The starting design, a 73-residue minibinder, lay with its first two helices against an IS110 family transposase from Paenibacillus.

Target, possibly one domain of the protein: MSRISETTLVIGTDIAKHNHVARAFNYRGIEIDKRCLFQSDENGLLNLLMWIESIKQEHGLTDVLLGVETTGHYWLPLFHFLKQRARYRSRAGEPASCQEKQGT

Starting design: SEEERVGALYKFFQTALRLFKSVSEEQKELIIEFARELLITFESIAKKEGNSEELEKIAEQMKEEFKAMLEQQ

Computed backbone of the complex, before any changes:
């Protein structure tokens, strides 16, 4: 099962108190459009969905990997956070010398 | 400020459930993914040592609501 390919649009959302931010990345982790600002109401979610669709059409992307985070606001691109989150979930059970590779 | 973000996560999760019925079939897949990630994030906060049993009860309710949303497919 492929999680990220050349046709994948990666969307990271940073949920704050009132104003949330979505950012779009290609499969290489390069940000590919201006960020989307939205709030927690129905209009906000609809705007997010429309924004995602517009990016898919503009860039010829066919599938979406979407994530949510509340702590990545100052140091990590959401793309890398999403990749590392899946790979680091069993950190407590890892051998003493855990090998962390760069993201693929 | 985790308490402030927890409220936003919950509110957004409820918004996603409400919109699920009225959006296009392609948009339903995005709402499911978004709601799943909101739930996972909420559960992560609720399970932290020192958080109240109330957050854990809310997370369980959200999990049941998410399952119900999926069964509408």

Binder helix 1 ran past the target loops around K17 and S40, setting F12 among target I15, H20 and F38. Helix 2 covered a hydrophobic surface formed by target helix residues L45 and L49 and strand residues V64, L66 and V68.

All structures and binding outcomes here were computed, and none was measured. Each candidate was made from the reference, the best design so far. Mutated residues are always the binder's, and the partners they touch are the target's.

The first candidate carried A16W, at a helix 1 alanine that only grazed target L45. It was expected to bind about as well as the start, which remained the reference. The tryptophan reached L45, L48 and L49, but the added packing brought no evident benefit.

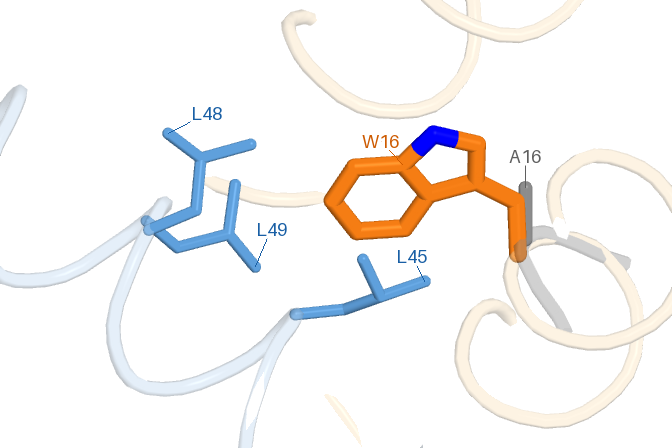
A16W beside target L45, L48 and L49, with the old side chain gray, the new one orange and target residues blue. Dashes in these pictures mark polar contacts in a single prediction; the text follows the consensus of the predictions, so the two can differ.

R18Y and E33Y replaced an arginine salt-bridged to target E42 and a glutamate skimming strand residues V64 to L66. A weaker binder was expected. Y18 packed against E42, while Y33 met L65 and L66 and hydrogen-bonded to the L66 backbone. One or both rings may have fitted awkwardly despite these contacts.

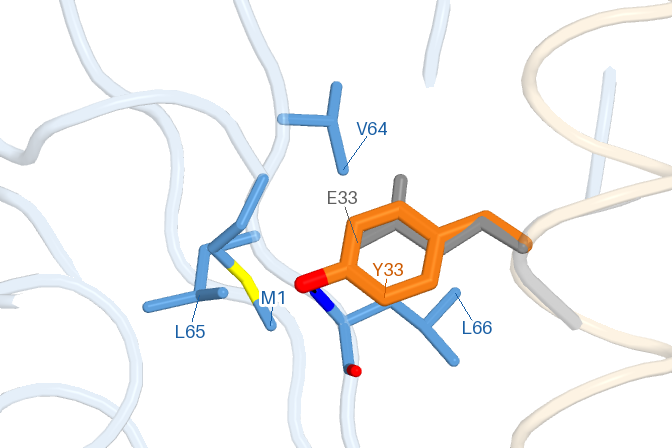
E33Y with target V64, L65 and L66.

L30A and F34V changed two helix 2 residues, the leucine touching target L49, I52 and V64, the phenylalanine L45, L66 and V68. This candidate was expected to bind more weakly. Both smaller side chains scarcely reached the target, probably leaving its hydrophobic surface poorly covered.

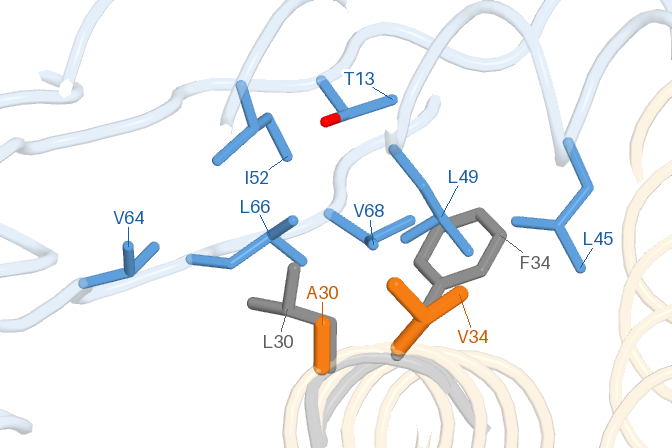
L30A and F34V with target L45, L49, I52, V64, L66 and V68.

Next came E26S and E33L, at one glutamate with no lasting contact and another skimming target V64 to L66. The result was expected to be a stronger binder and became the reference. S26 hydrogen-bonded to target E53, as did binder Q27, and L33 rested on V64. Removing a negative charge near E53 and placing leucine beside valine could both have helped.

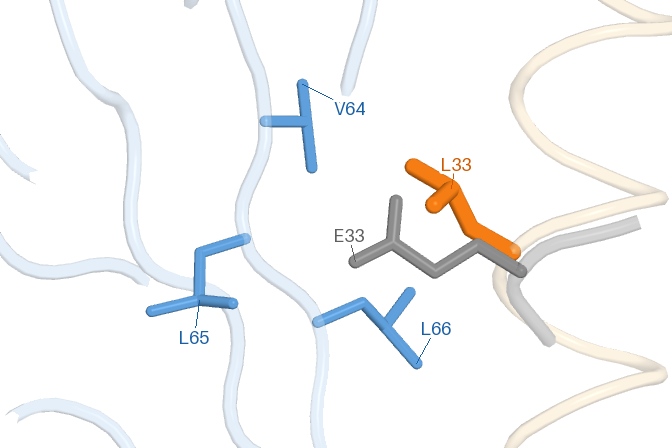
E33L with target V64, L65 and L66.

E4W, L19Y and Q27L altered, respectively, a salt bridge to target K17, packing against E42, L45 and L46, and contacts with L49 and E53. Predicted binding was essentially unchanged. W4 lay against target A16 and K17, and the other two kept their neighbours. New packing may have offset the loss of the salt bridge and both hydrogen bonds to E53.

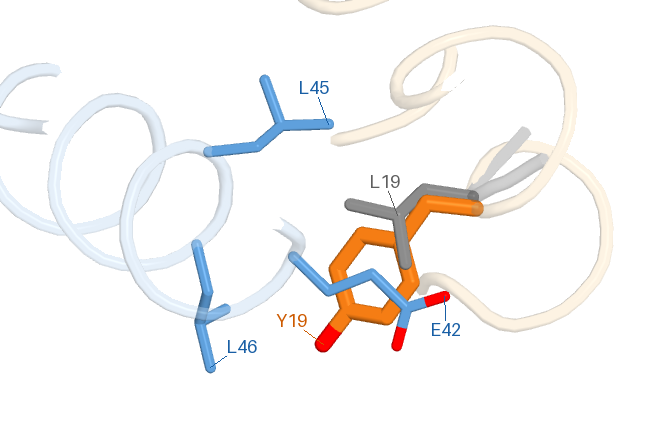
L19Y with target E42, L45 and L46.

R5E, T15I and S22K all fell on helix 1. R5 had hydrogen-bonded to the target's T70 backbone and T15 to its S40 backbone, while S22 had no regular partner. Expected to be a stronger binder, this candidate was carried forward. E5 hydrogen-bonded to T70, binder I15 packed against S40, D41, E42 and L45, and K22 formed a salt bridge with E42. The nonpolar packing and added charge pair were plausible contributors, though neither was isolated.

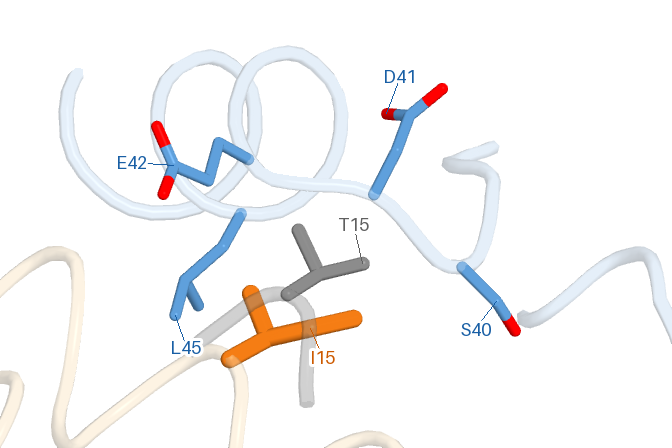
T15I with target S40, D41, E42 and L45.

A8F, F12Q and E37W followed. A8 had brushed target I15 and A16, F12 had touched target I15, H20 and F38 to S40, and E37 had lain along L66 to V68 while pairing with R85. A far weaker binder was expected. F8 met target A16 and K17, Q12 hydrogen-bonded to H20 but left F38, and W37 stayed on the strand without the salt bridge. Putting a polar group in a largely hydrophobic site was one possible cost.

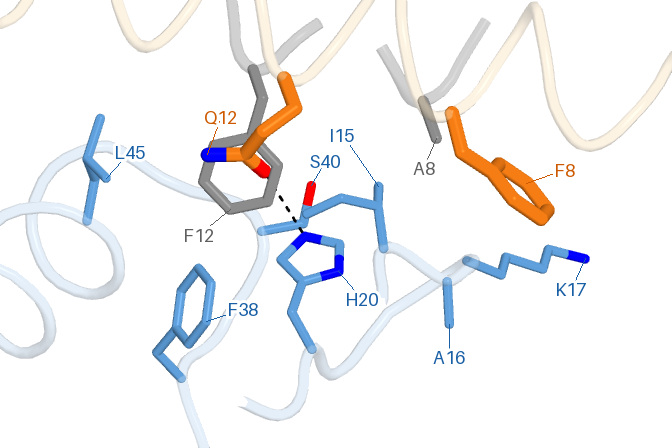
F12Q and A8F with target I15, A16, K17, H20 and F38.

K22Q, Q27E and E37V changed the salt-bridge partners of target E42 and R85 and a glutamine resting on L49. Binding was predicted to be much weaker. Both bridges disappeared and E27 hardly reached L49, although V37 still packed along the strand. Repulsion between E27 and target E53 may have added to the loss.

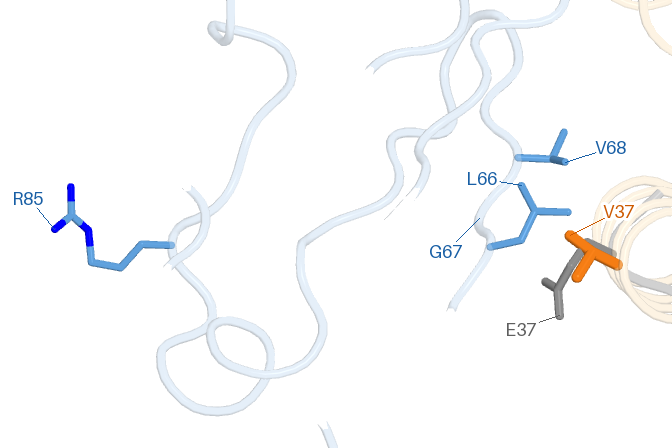
E37V with target L66, G67, V68 and R85.

K11T, Q27E and F66Q involved a lysine against target S40, the glutamine against L49, and a helix 3 residue without steady target contact. This candidate was also expected to be a far weaker binder. T11 largely lost S40, E27 kept L49, and Q66 found no partner. An acid near E53 was again a suspect, but losing F66 might also have disturbed the binder's own fold.

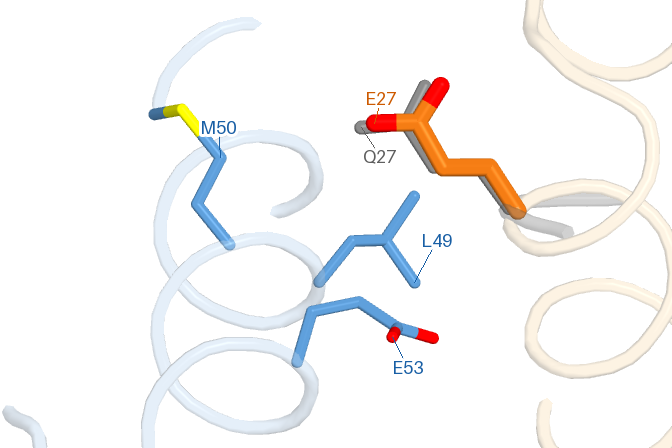
Q27E with target L49, M50 and E53.

F12L alone replaced the ring lying among target I15, H20, F38, Q39 and S40. It was expected to give a stronger binder and became the reference. Leucine kept all those partners except Q39, and binder F34 gained contact with F38. A smaller side chain that remained hydrophobic perhaps let both helices settle more snugly.

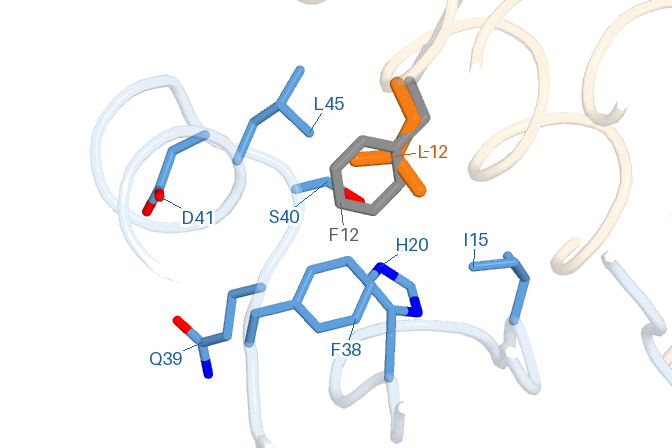
F12L with target I15, H20, F38, Q39 and S40.

I15M, A16R and Q27L changed the isoleucine spanning target S40 to E42 and L45, the alanine near L45, and the glutamine touching L49 and E53. The expectation was a much weaker binder. M15 retained only D41 and E42, R16 merely grazed L45, and L27 kept its packing without the hydrogen bond. Poorer coverage of L45 and a charge beside it may both have hurt.

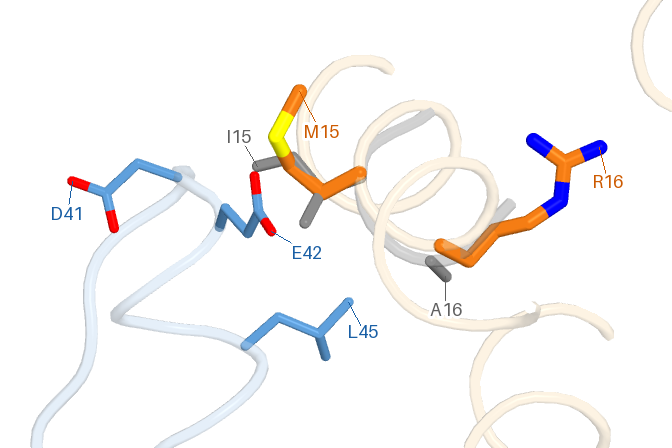
I15M and A16R with target D41, E42 and L45, the old binder overlaid on the new pose.

I15Q, S26T and F34W altered that same isoleucine, the serine bonded to target E53, and the ring now touching T13, F38, L45, L48, L66 and V68. Predicted binding fell sharply. Q15 held only D41, and both hydrogen bonds to E53 vanished. W34 kept every partner and added target I15, so the other mutations looked likelier causes, though crowding remained possible.

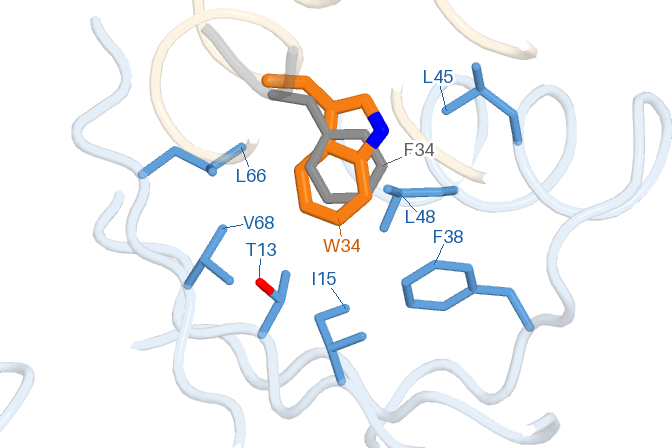
F34W with target T13, I15, F38, L45, L48, L66 and V68.

R18I replaced the arginine paired with target E42. The candidate was expected to be neither stronger nor weaker. Isoleucine made only glancing contact, which suggested that this salt bridge was dispensable, perhaps because binder K22 also paired with E42.

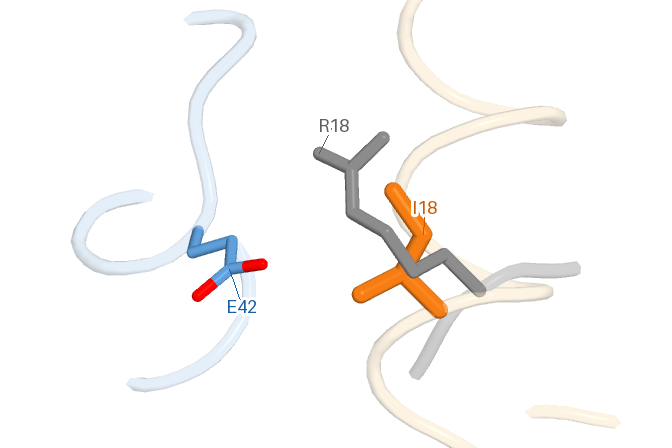
R18I with target E42.

L9G and F34M changed the leucine against target I15 and T70 and the ring between the target's helix and strands. A weaker binder was expected. Neither replacement made more than faint contact, and binder L12 lost target I15. Reduced hydrophobic packing was the likely cost, and glycine may also have loosened helix 1.

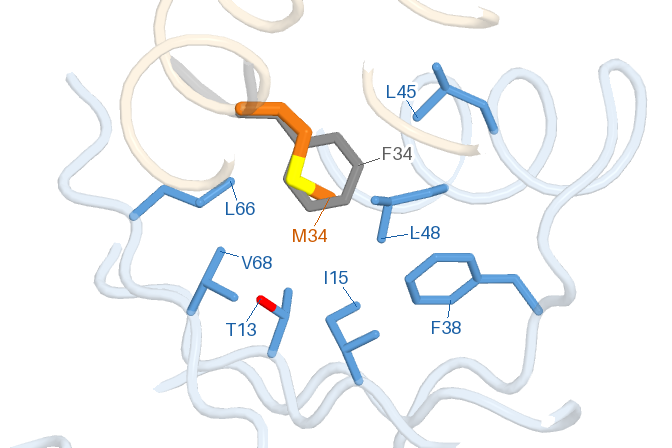
F34M with target T13, F38, L45, L48, L66 and V68.

L19I, K22W and L38I came together. L19 had touched target E42, L45 and L46, K22 had paired with E42, and L38 had rested on V68. Expected binding stayed about level. I19 kept the same partners, W22 lay against E42, and I38 drew back from V68. Packing by tryptophan may have compensated for the lost charge pair.

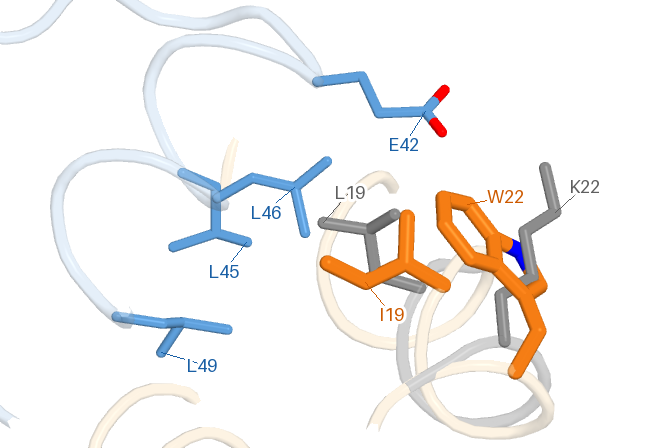
L19I and K22W with target E42, L45, L46 and L49, the old binder overlaid on the new pose.

S24I and I31W changed a loop serine just reaching target E53 and a helix 2 isoleucine on L49. The pair was expected to make a far weaker binder. I24 had no stable contact, while W31 touched L45 and L49. Both hydrogen bonds to E53 and binder R18's salt bridge were lost, possibly because the bulky ring shifted the helices.

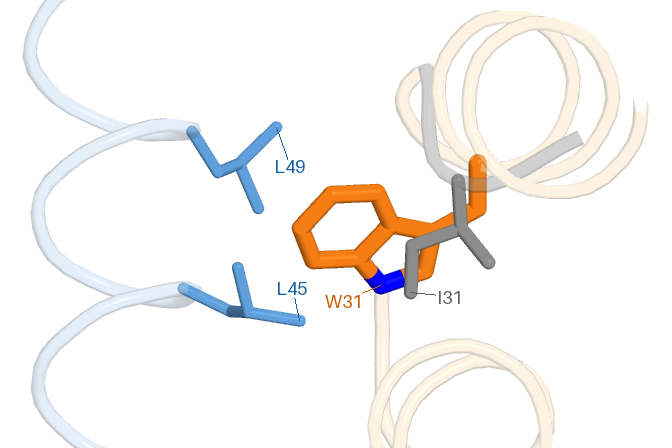
I31W with target L45 and L49.

L9I reshaped the side chain touching target I15 and T70. Little change in binding was predicted. Isoleucine kept target I15 but lost T70, suggesting that the latter contact mattered little.

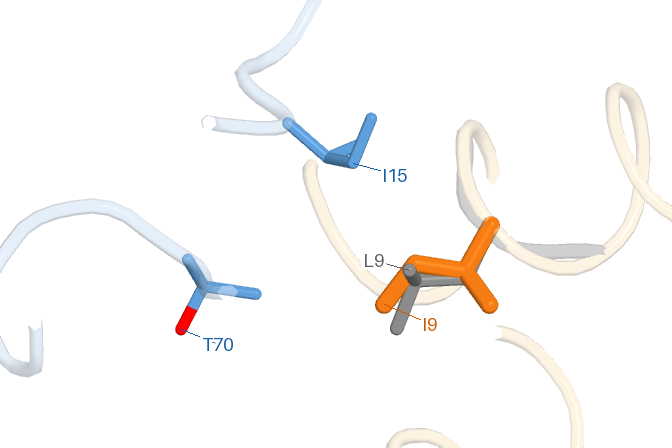
L9I with target I15 and T70, the old binder overlaid on the new pose.

E5W, Q27A and E29A replaced a glutamate against target A16 and T70, the glutamine on L49 and E53, and a glutamate with no consistent partner. This candidate was expected to be a weaker binder. W5 touched only T70, A27 scarcely reached L49, and both hydrogen bonds to E53 disappeared. Lost packing at positions 5 and 27 may have contributed.

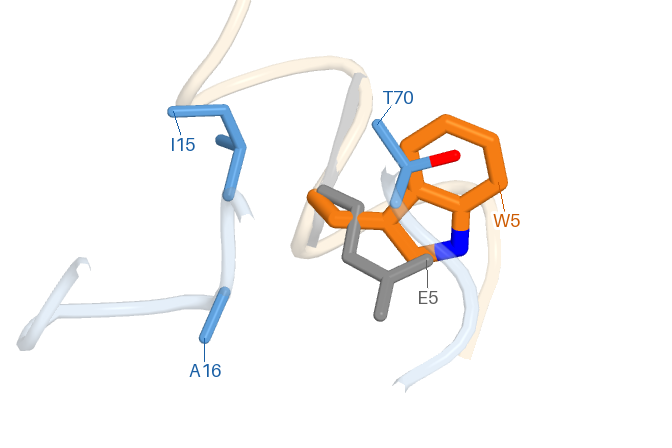
E5W with target I15, A16 and T70.

The best design overall was the F12L candidate, which also carried R5E, T15I, S22K, E26S and E33L. It was expected to be a far stronger binder than the start, and its interface was modelled with confidence.

Final design: SEEEEVGALYKLFQIALRLFKKVSESQKELIILFARELLITFESIAKKEGNSEELEKIAEQMKEEFKAMLEQQ

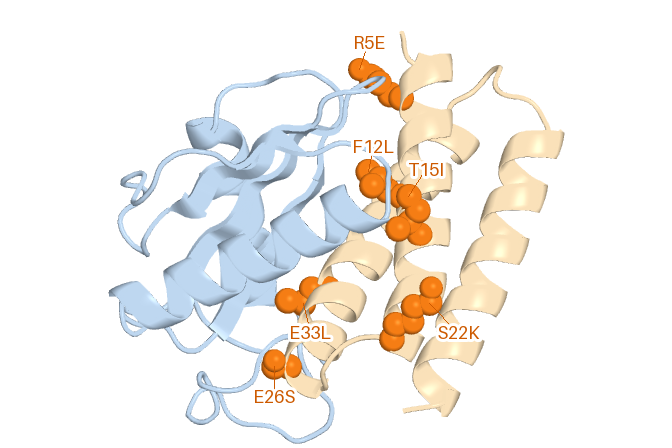
The final complex, with the target pale blue, the binder pale orange and side chains that differ from the start as orange spheres.

Against this target, the predictions favored a closely fitted hydrophobic centre. On binder helix 1, that meant leucine over phenylalanine at 12, the only gain traced to a single mutation, with leucine or isoleucine at 9 and isoleucine at 15. On helix 2, it meant L30, I31, L33 and F34 covering the target's helix and strands.

At the rim, the favored design placed S26 and Q27 by target E53, basic residues by E42, and E37 along the strand near R85, although individual salt bridges could be lost without predicted cost. The changes to avoid, all inferred from combined mutations, were smaller side chains at binder positions 9, 30 and 34, glutamine at 12 or 15, an acid at 27, tryptophan at 31 and replacement of E37. Extra contacts from large aromatic residues did not by themselves strengthen predicted binding.